# Fitting a helical minibinder to a Nitrospira DUF4258 protein

The surface at issue lay across several β-strands and their neighbouring loops, where greasy and aromatic side chains sat among charged ones. It belonged to a DUF4258 domain-containing protein from an unclassified Nitrospira, and the sequence used may represent just one domain.

Target: MATSPIENIIYASPEKLREIYKKSQYPKLIREGKLTREILKDNELDAERLNETDFPSGTRTQTIIYYDFSNAELYVKVHQYVLPNGNIAGSGKPDPKVIVHNGIRYCFASPGSDLLQQT

Starting minibinder, 70 residues: QELSLSERILRSFRRNLKNAGLDPETPKTKAEWNAVLARLKKKDPRLAVRQKIILAVAGEDNPLLRVFDQ

The predicted pose of the binder on its target:
């Protein structure tokens, strides 16, 4: 109602975020189409980025949020590279960057970041 | 540039306020942000939820949102 939640933020490695995502309800809710999907970023990689990654020409970088209008504490932001054939590159699964799980907001931090020292 | 994502989010926020018939001026404080979101919620509850989530997921890239963590 009038109360804004005080969100606890924990910075986590990519591996920890993937573990949290996999154990959460998000994969099931997404497969079942029960979350609103919104693309925040969707760009074709330029030549410099293609050379850095060895991805084929036509690969797209996407940032997507999944959320529920009835529950502001249920959302996940993911990143993915989508190959020209439509498949997700790498592991074949999106990379969670922000995820709310059990009332805690977990946020990506680069390996070696000072933010990870506090977990 | 580091503000490009944050600027796009702020532009989208201002556009949503304007479309809801609200003043598009950017809030400067946490209290002003909360007041604007509360007014948006009365006009368009679904957009208010969406906007709150977008602001939350942009936090590390938006200096204005880092102020809300204090």
């Amino acid at each position: 109602m009038a109360t804004s939640p005080i969100e606890n933020i924990i910075y986590a490695s990519p591996e920890k975020l993937r573990e949290i995502y996999k154990k959460s309800q998000y994969p099931k809710l997404i497969r079942e189409g029960k979350l609103t999907r919104e693309i925040l970023k969707d760009n074709e990689l330029d030549a410099e980025r293609l050379n850095e990654t060895d991805f084929p020409s036509g690969t797209r970088t996407q940032t997507i949020i999944y959320y529920d209008f009835s529950n502001a504490e249920l959302y996940v932001k993911v990143h993915q590279y989508v190959l020209p054939n439509g498949n997700i590159a790498g592991s074949g699964k999106p990379d969670p960057k922000v995820i709310v799980h059990n009332g805690i907001r977990y946020c990506f931090a680069s390996p070696g970041s000072d933010l990870l020292q506090q977990t | 540039q580091e503000l490009s994502l944050s600027e796009r989010i702020l532009r989208s926020f201002r556009r949503n306020l304007k479309n809801a018939g609200l003043d598009p001026e950017t809030p400067k404080t946490k209290a002003e942000w909360n007041a604007v979101l509360a007014r948006l919620k009365k006009k368009d509850p679904r957009l208010a939820v969406r906007q709150k989530i977008i602001l939350a997921v942009a936090g590390e890239d938006n200096p204005l949102l880092r102020v809300f963590d204090q």

All structures and binding outcomes here were computed, not measured. Every mutation was in the binder, and each mutant was compared with the parent, meaning the best design up to that point.

## Binder helices 2 and 3

Under V57F, which enlarged a helix 3 side chain, predicted affinity went down. Neither the starting design nor the mutant could be placed reliably on the target, so no contact could account for the drop.

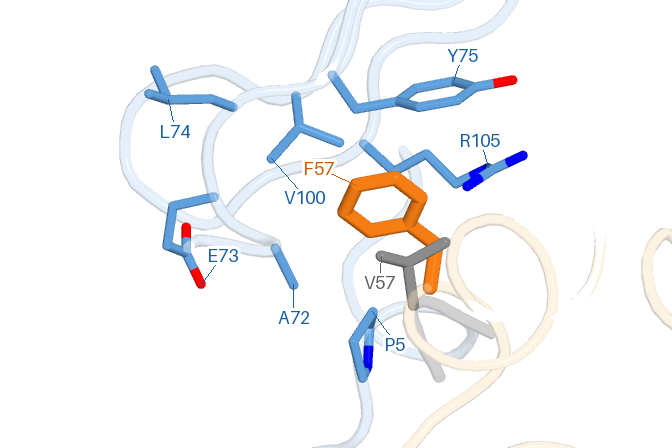
V57F near target Y75 and R105, with the old binder overlaid on the new pose, the old side chain gray, the new one orange and target residues blue. Here and below, any dashes link polar atoms that lie close in one sampled model; a bond that most other predictions lack is treated as absent in the text.

The combination of N34T in helix 2 with K52V and A56M in helix 3 seemed to hurt modelled binding. It removed a positive charge and added greasy surface, but the pose stayed uncertain and no single mutation could be blamed.

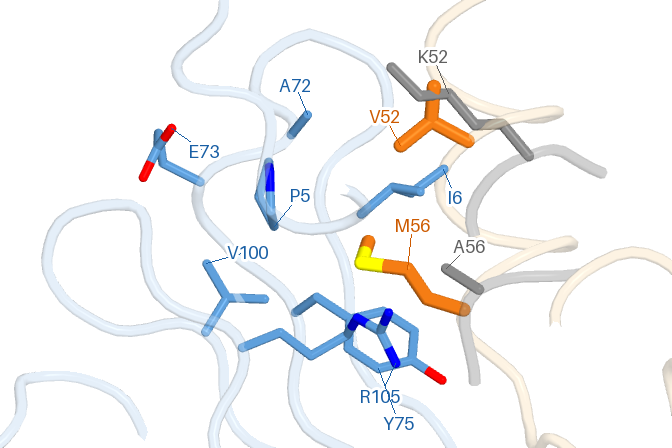
A56M and K52V with target P5, I6, A72 and Y75.

In the A56Q variant, predicted recognition of the target was poorer. A long polar side chain at this position left the pose as unsettled as alanine had.

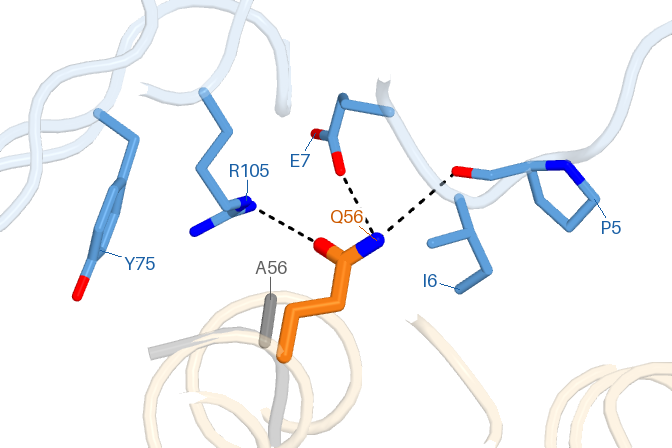
A56Q with target I6, E7, Y75 and R105.

With L47V, also in helix 3, computed binding went down. Valine suits helices less well than leucine, but without a dependable pose the cause remained unknown.

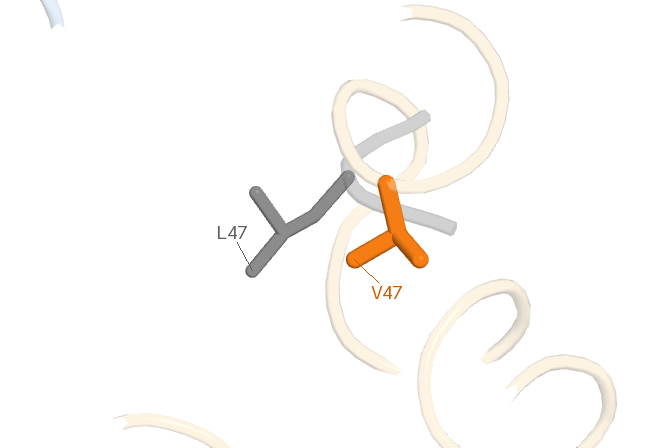
L47V, with no target residue close enough to draw.

Under K41E, in helix 2, predicted affinity rose sharply, and this mutant became the parent. The binder now had a credible pose, yet E41 itself held no consistent contact with the target, so contacts did not explain the gain. Reversing the charge may have made the helix a better electrostatic neighbour for the target's amino terminus.

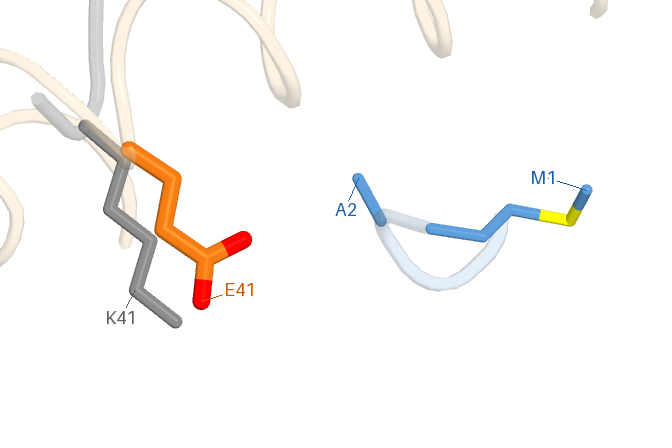
K41E with target M1 and A2.

## The binder's tail in helix 4

The D69W change seemed to hurt predicted binding. The aspartate had no lasting partner, whereas the tryptophan rested against target C107. However, the binder shifted, and in helix 1 its L5 left target I39 and its I9 left target L40. The new contact apparently did not pay for the rearrangement.

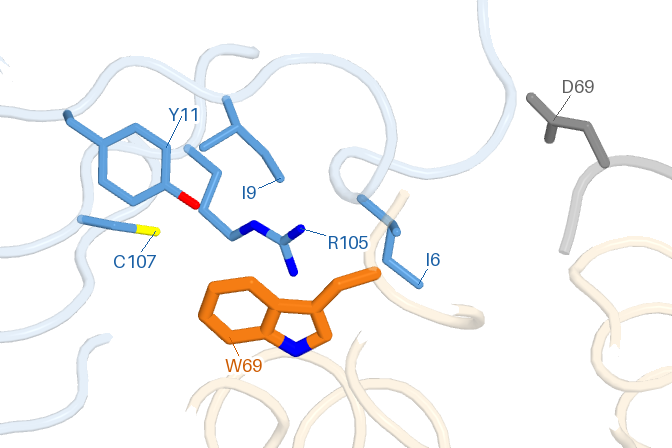
D69W with target I9, Y11, R105 and C107.

In the F68L variant, modelled recognition was much poorer. Neither phenylalanine nor leucine engaged the target consistently, which suggested an indirect effect. The pose moved, giving binder E60 a salt bridge to target K77 while breaking the same helix 1 contacts.

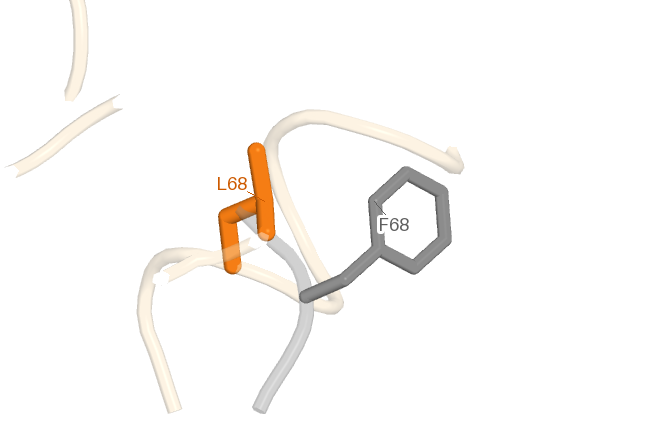
F68L, with no target residue close enough to draw.

## Over the target's tyrosines and L40

With I53M, predicted binding fell steeply. Binder I53, in helix 3, had lain against target Y67 and Y75, and with methionine there the model lost its reliable pose. A longer, more flexible side chain may have fitted poorly against those rings.

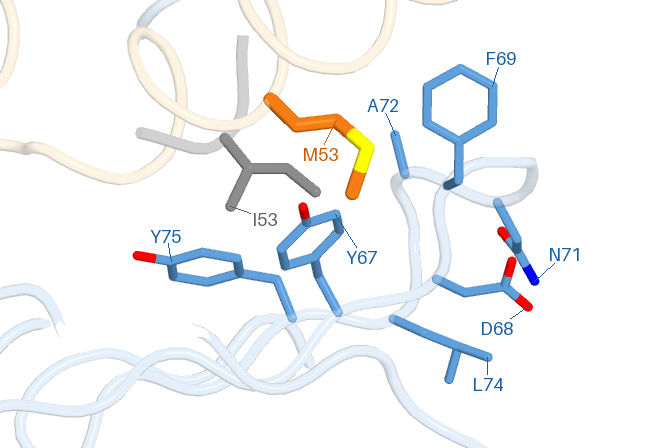
I53M with target Y67, F69, A72 and Y75.

Under L5F, computed affinity also dropped a long way. The binder's leucine had nestled against target I39, L40 and K41, while the mutant could not be placed with confidence. A rigid aromatic ring was perhaps too bulky for that spot.

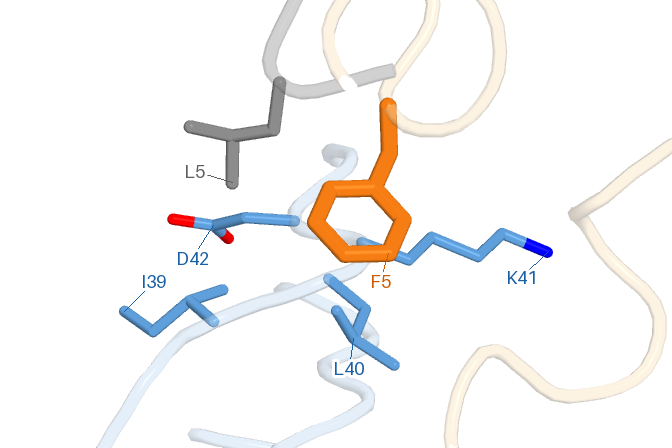
L5F with target I39, L40, K41 and D42.

Together, S6A, N34D and I53V seemed to hurt modelled binding badly. Binder position 6 lost its faint touch on target L40, and position 34 went from packing against target S4 to grazing T3 and S4. V53 still met both tyrosines. As the pose shifted, binder A56 reached target Y75 and V57 reached I65, but binder L5 left target I39, and binder I9 and I54 both left L40.

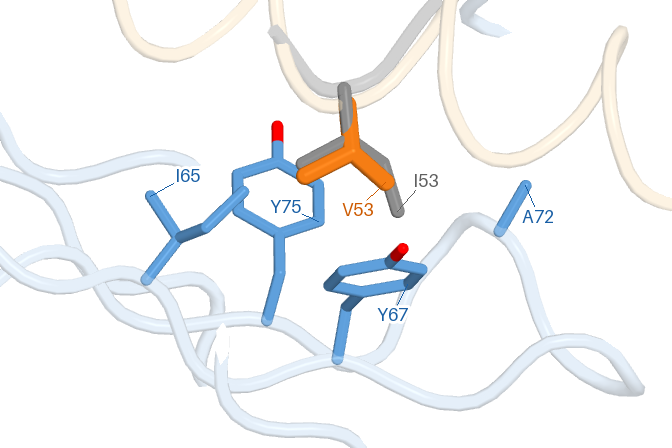
I53V, one of the combined mutations, with target I65, Y67, A72 and Y75.

In the variant with I53V alone, predicted recognition was better, and it became the parent, carrying K41E along. Valine kept the contacts with target Y67 and Y75, and binder A56 now settled against Y75 too. The shorter side chain probably let helix 3 sit closer, which would also fit methionine's poor showing. The previous mutant's loss thus pointed to S6A, N34D or both.

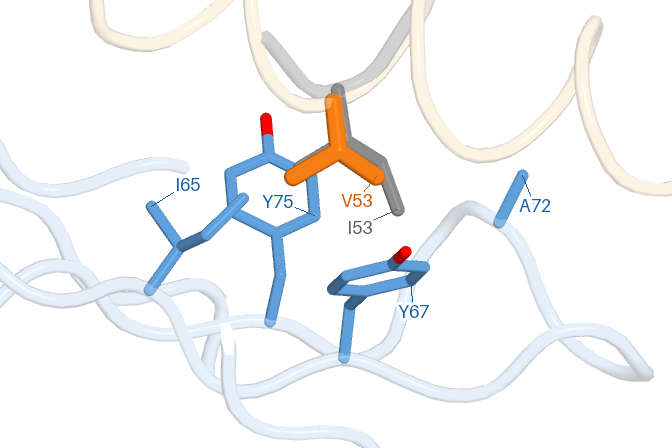
I53V with target I65, Y67, A72 and Y75.

## Helix 4 and the strands around target C107

When D69W was tried on this parent, predicted binding went down heavily. Tryptophan again reached target C107 where aspartate had held nothing, and again the pose moved and helix 1 lost its contacts with target I39 and L40. A salt bridge from binder D61 to target K77 also broke.

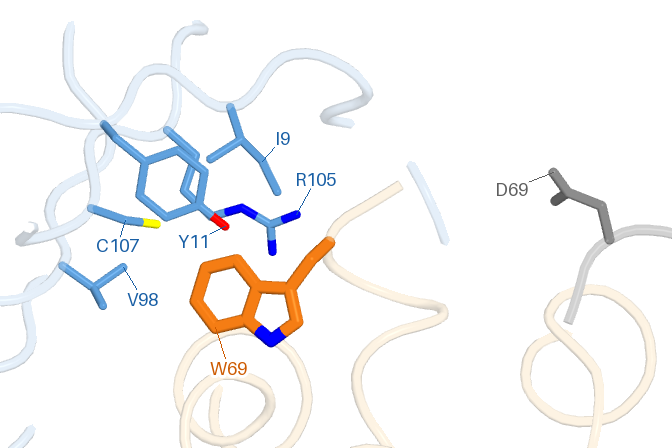
D69W with target I9, Y11, V98, R105 and C107.

Under I54M, F68L and D69W together, modelled affinity went down. Binder I54 had touched target L40 and I65, while M54 touched E38 and L40. L68 found no stable partner, and W69 lay against target I9 and R105.

In the shifted pose, binder L5 moved from target I39 to L40, R8 hydrogen-bonded to the L40 backbone, and V53 reached target I65. Binder I9 came off L40, and V57 lost its backbone hydrogen bond to target K77. These exchanges did not single out a cause.

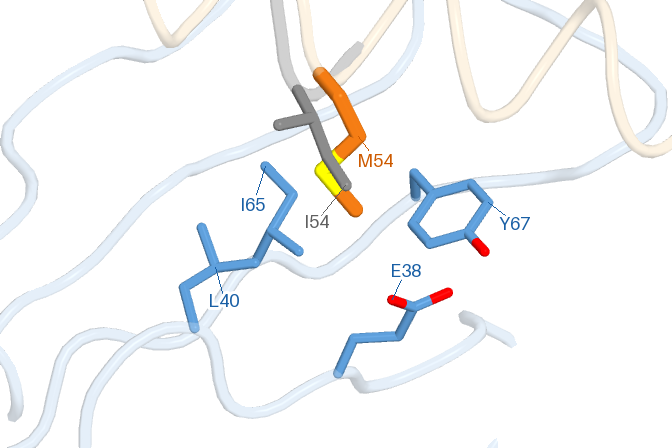
I54M with target E38, L40, I65 and Y67.

The combination of E60N, F68L and D69W seemed to help predicted binding, and all three passed into the new parent. None of the old side chains had held a consistent contact. Now N60, in a binder loop, brushed target Y11, while L68 packed against target I6 and made a backbone hydrogen bond to R105. W69 spread across target I9, Y11 and C107, a good match for a broad ring, and its backbone hydrogen-bonded to Y11.

The pose changed here too. Binder K30 gained packing with target I6 and a hydrogen bond to N8, L5 traded target I39 for L40, and binder I9 and I54 left L40. Those helix 1 losses were evidently tolerable, perhaps because the tail was better anchored. F68L and D69W had each been predicted to hurt alone and E60N was never tried alone, so the credit belonged to the set.

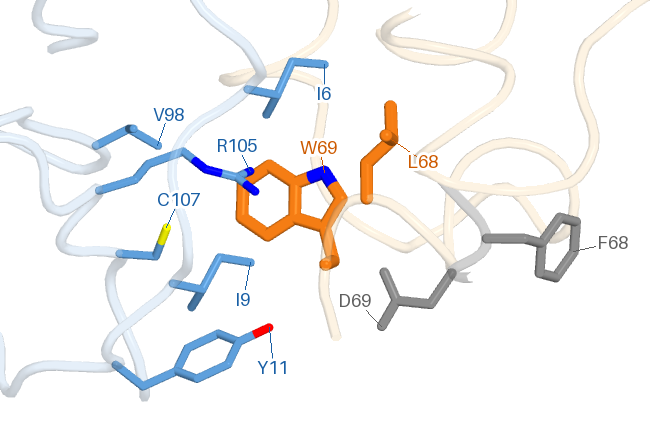
D69W and F68L with target I6, I9, Y11, R105 and C107.

## The target's amino terminus and E38

In the variant carrying E41Q, R46L and K52W, predicted recognition was far poorer, and no trustworthy pose remained. In the parent, binder E41 now lay against target M1, A2 and T3, hydrogen-bonding to the backbone of the latter two, and binder R46 leaned on target F69.

Binder K52 had packed against target T3, I6 and A72, hydrogen-bonded to the S4 side chain and the backbones of S4, P5 and A72, and formed a salt bridge with E7. Tryptophan could hardly reproduce that network, although the other mutations may have shared the blame.

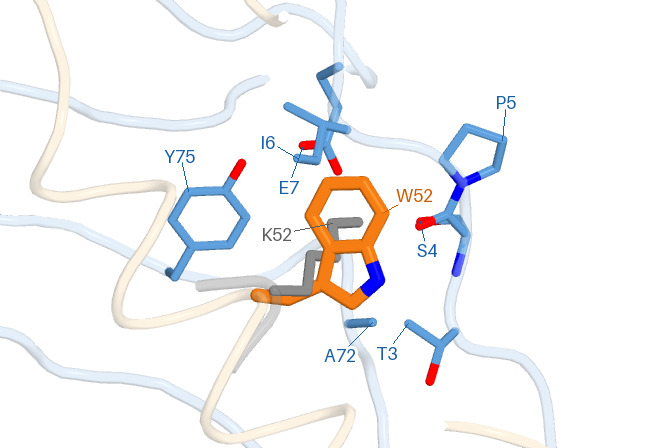
K52W with target T3, S4, P5, I6, E7 and A72.

With E41M, R50Y and L55F, computed binding fell sharply and the pose again became unreliable. Methionine lacked the carboxylate with which E41 had held the target's backbone. Binder R50 had packed against target E38 and Y67 and paired with E38's charge, which tyrosine could not do. Binder L55 had only skimmed target I6. The lost polar contacts were a plausible cause, but no mutation was isolated.

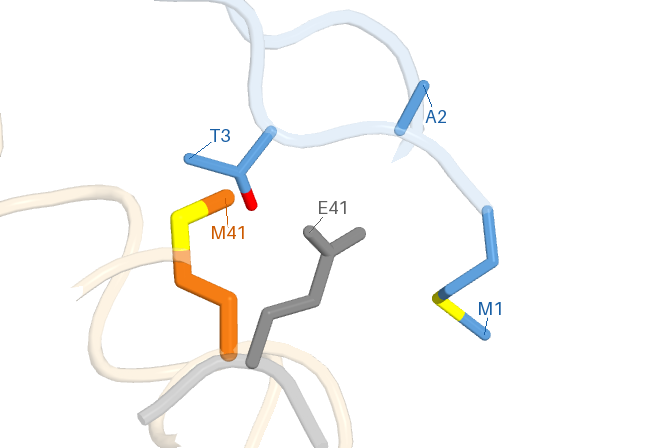
E41M with target M1, A2 and T3.

## What this target wanted

The best design carried K41E, I53V, E60N, F68L and D69W. Its predicted binding was far better than the start's, and its interface was modelled with confidence.

Final sequence: QELSLSERILRSFRRNLKNAGLDPETPKTKAEWNAVLARLEKKDPRLAVRQKVILAVAGNDNPLLRVLWQ

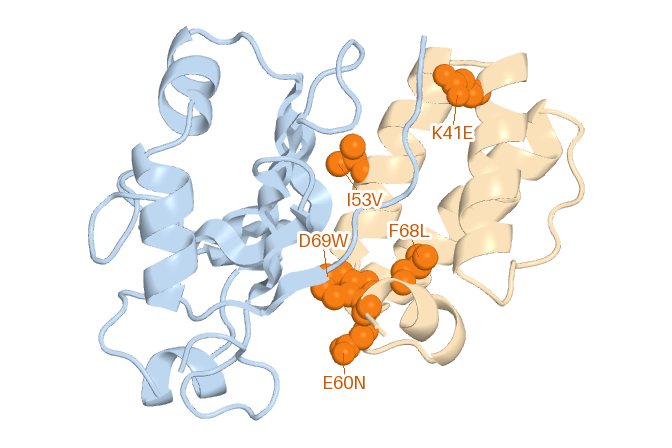
The final complex, with the target pale blue, the binder pale orange and side chains that differ from the start as orange spheres.

Along the target's amino-terminal loop, the predictions favored polar partners: glutamate at binder position 41 for the backbone of A2 and T3, lysine at 52 for E7 and nearby backbone, and K30 and N34 for the backbone of I6. Binder R50 supplied a positive charge for target E38.

Over target Y67 and Y75, they favored compact hydrophobic side chains, with valine at binder position 53 and A56 and V57 beside it. Leucine at binder position 5 covered target L40. In the tail, L68 on target I6 and W69 on target I9, Y11 and C107 were favored only together and alongside N60.

The predictions argued against longer or bulkier side chains at binder positions 5 and 53, against making either tail mutation alone, and against combinations that stripped the charges from E41 and R50 or K52.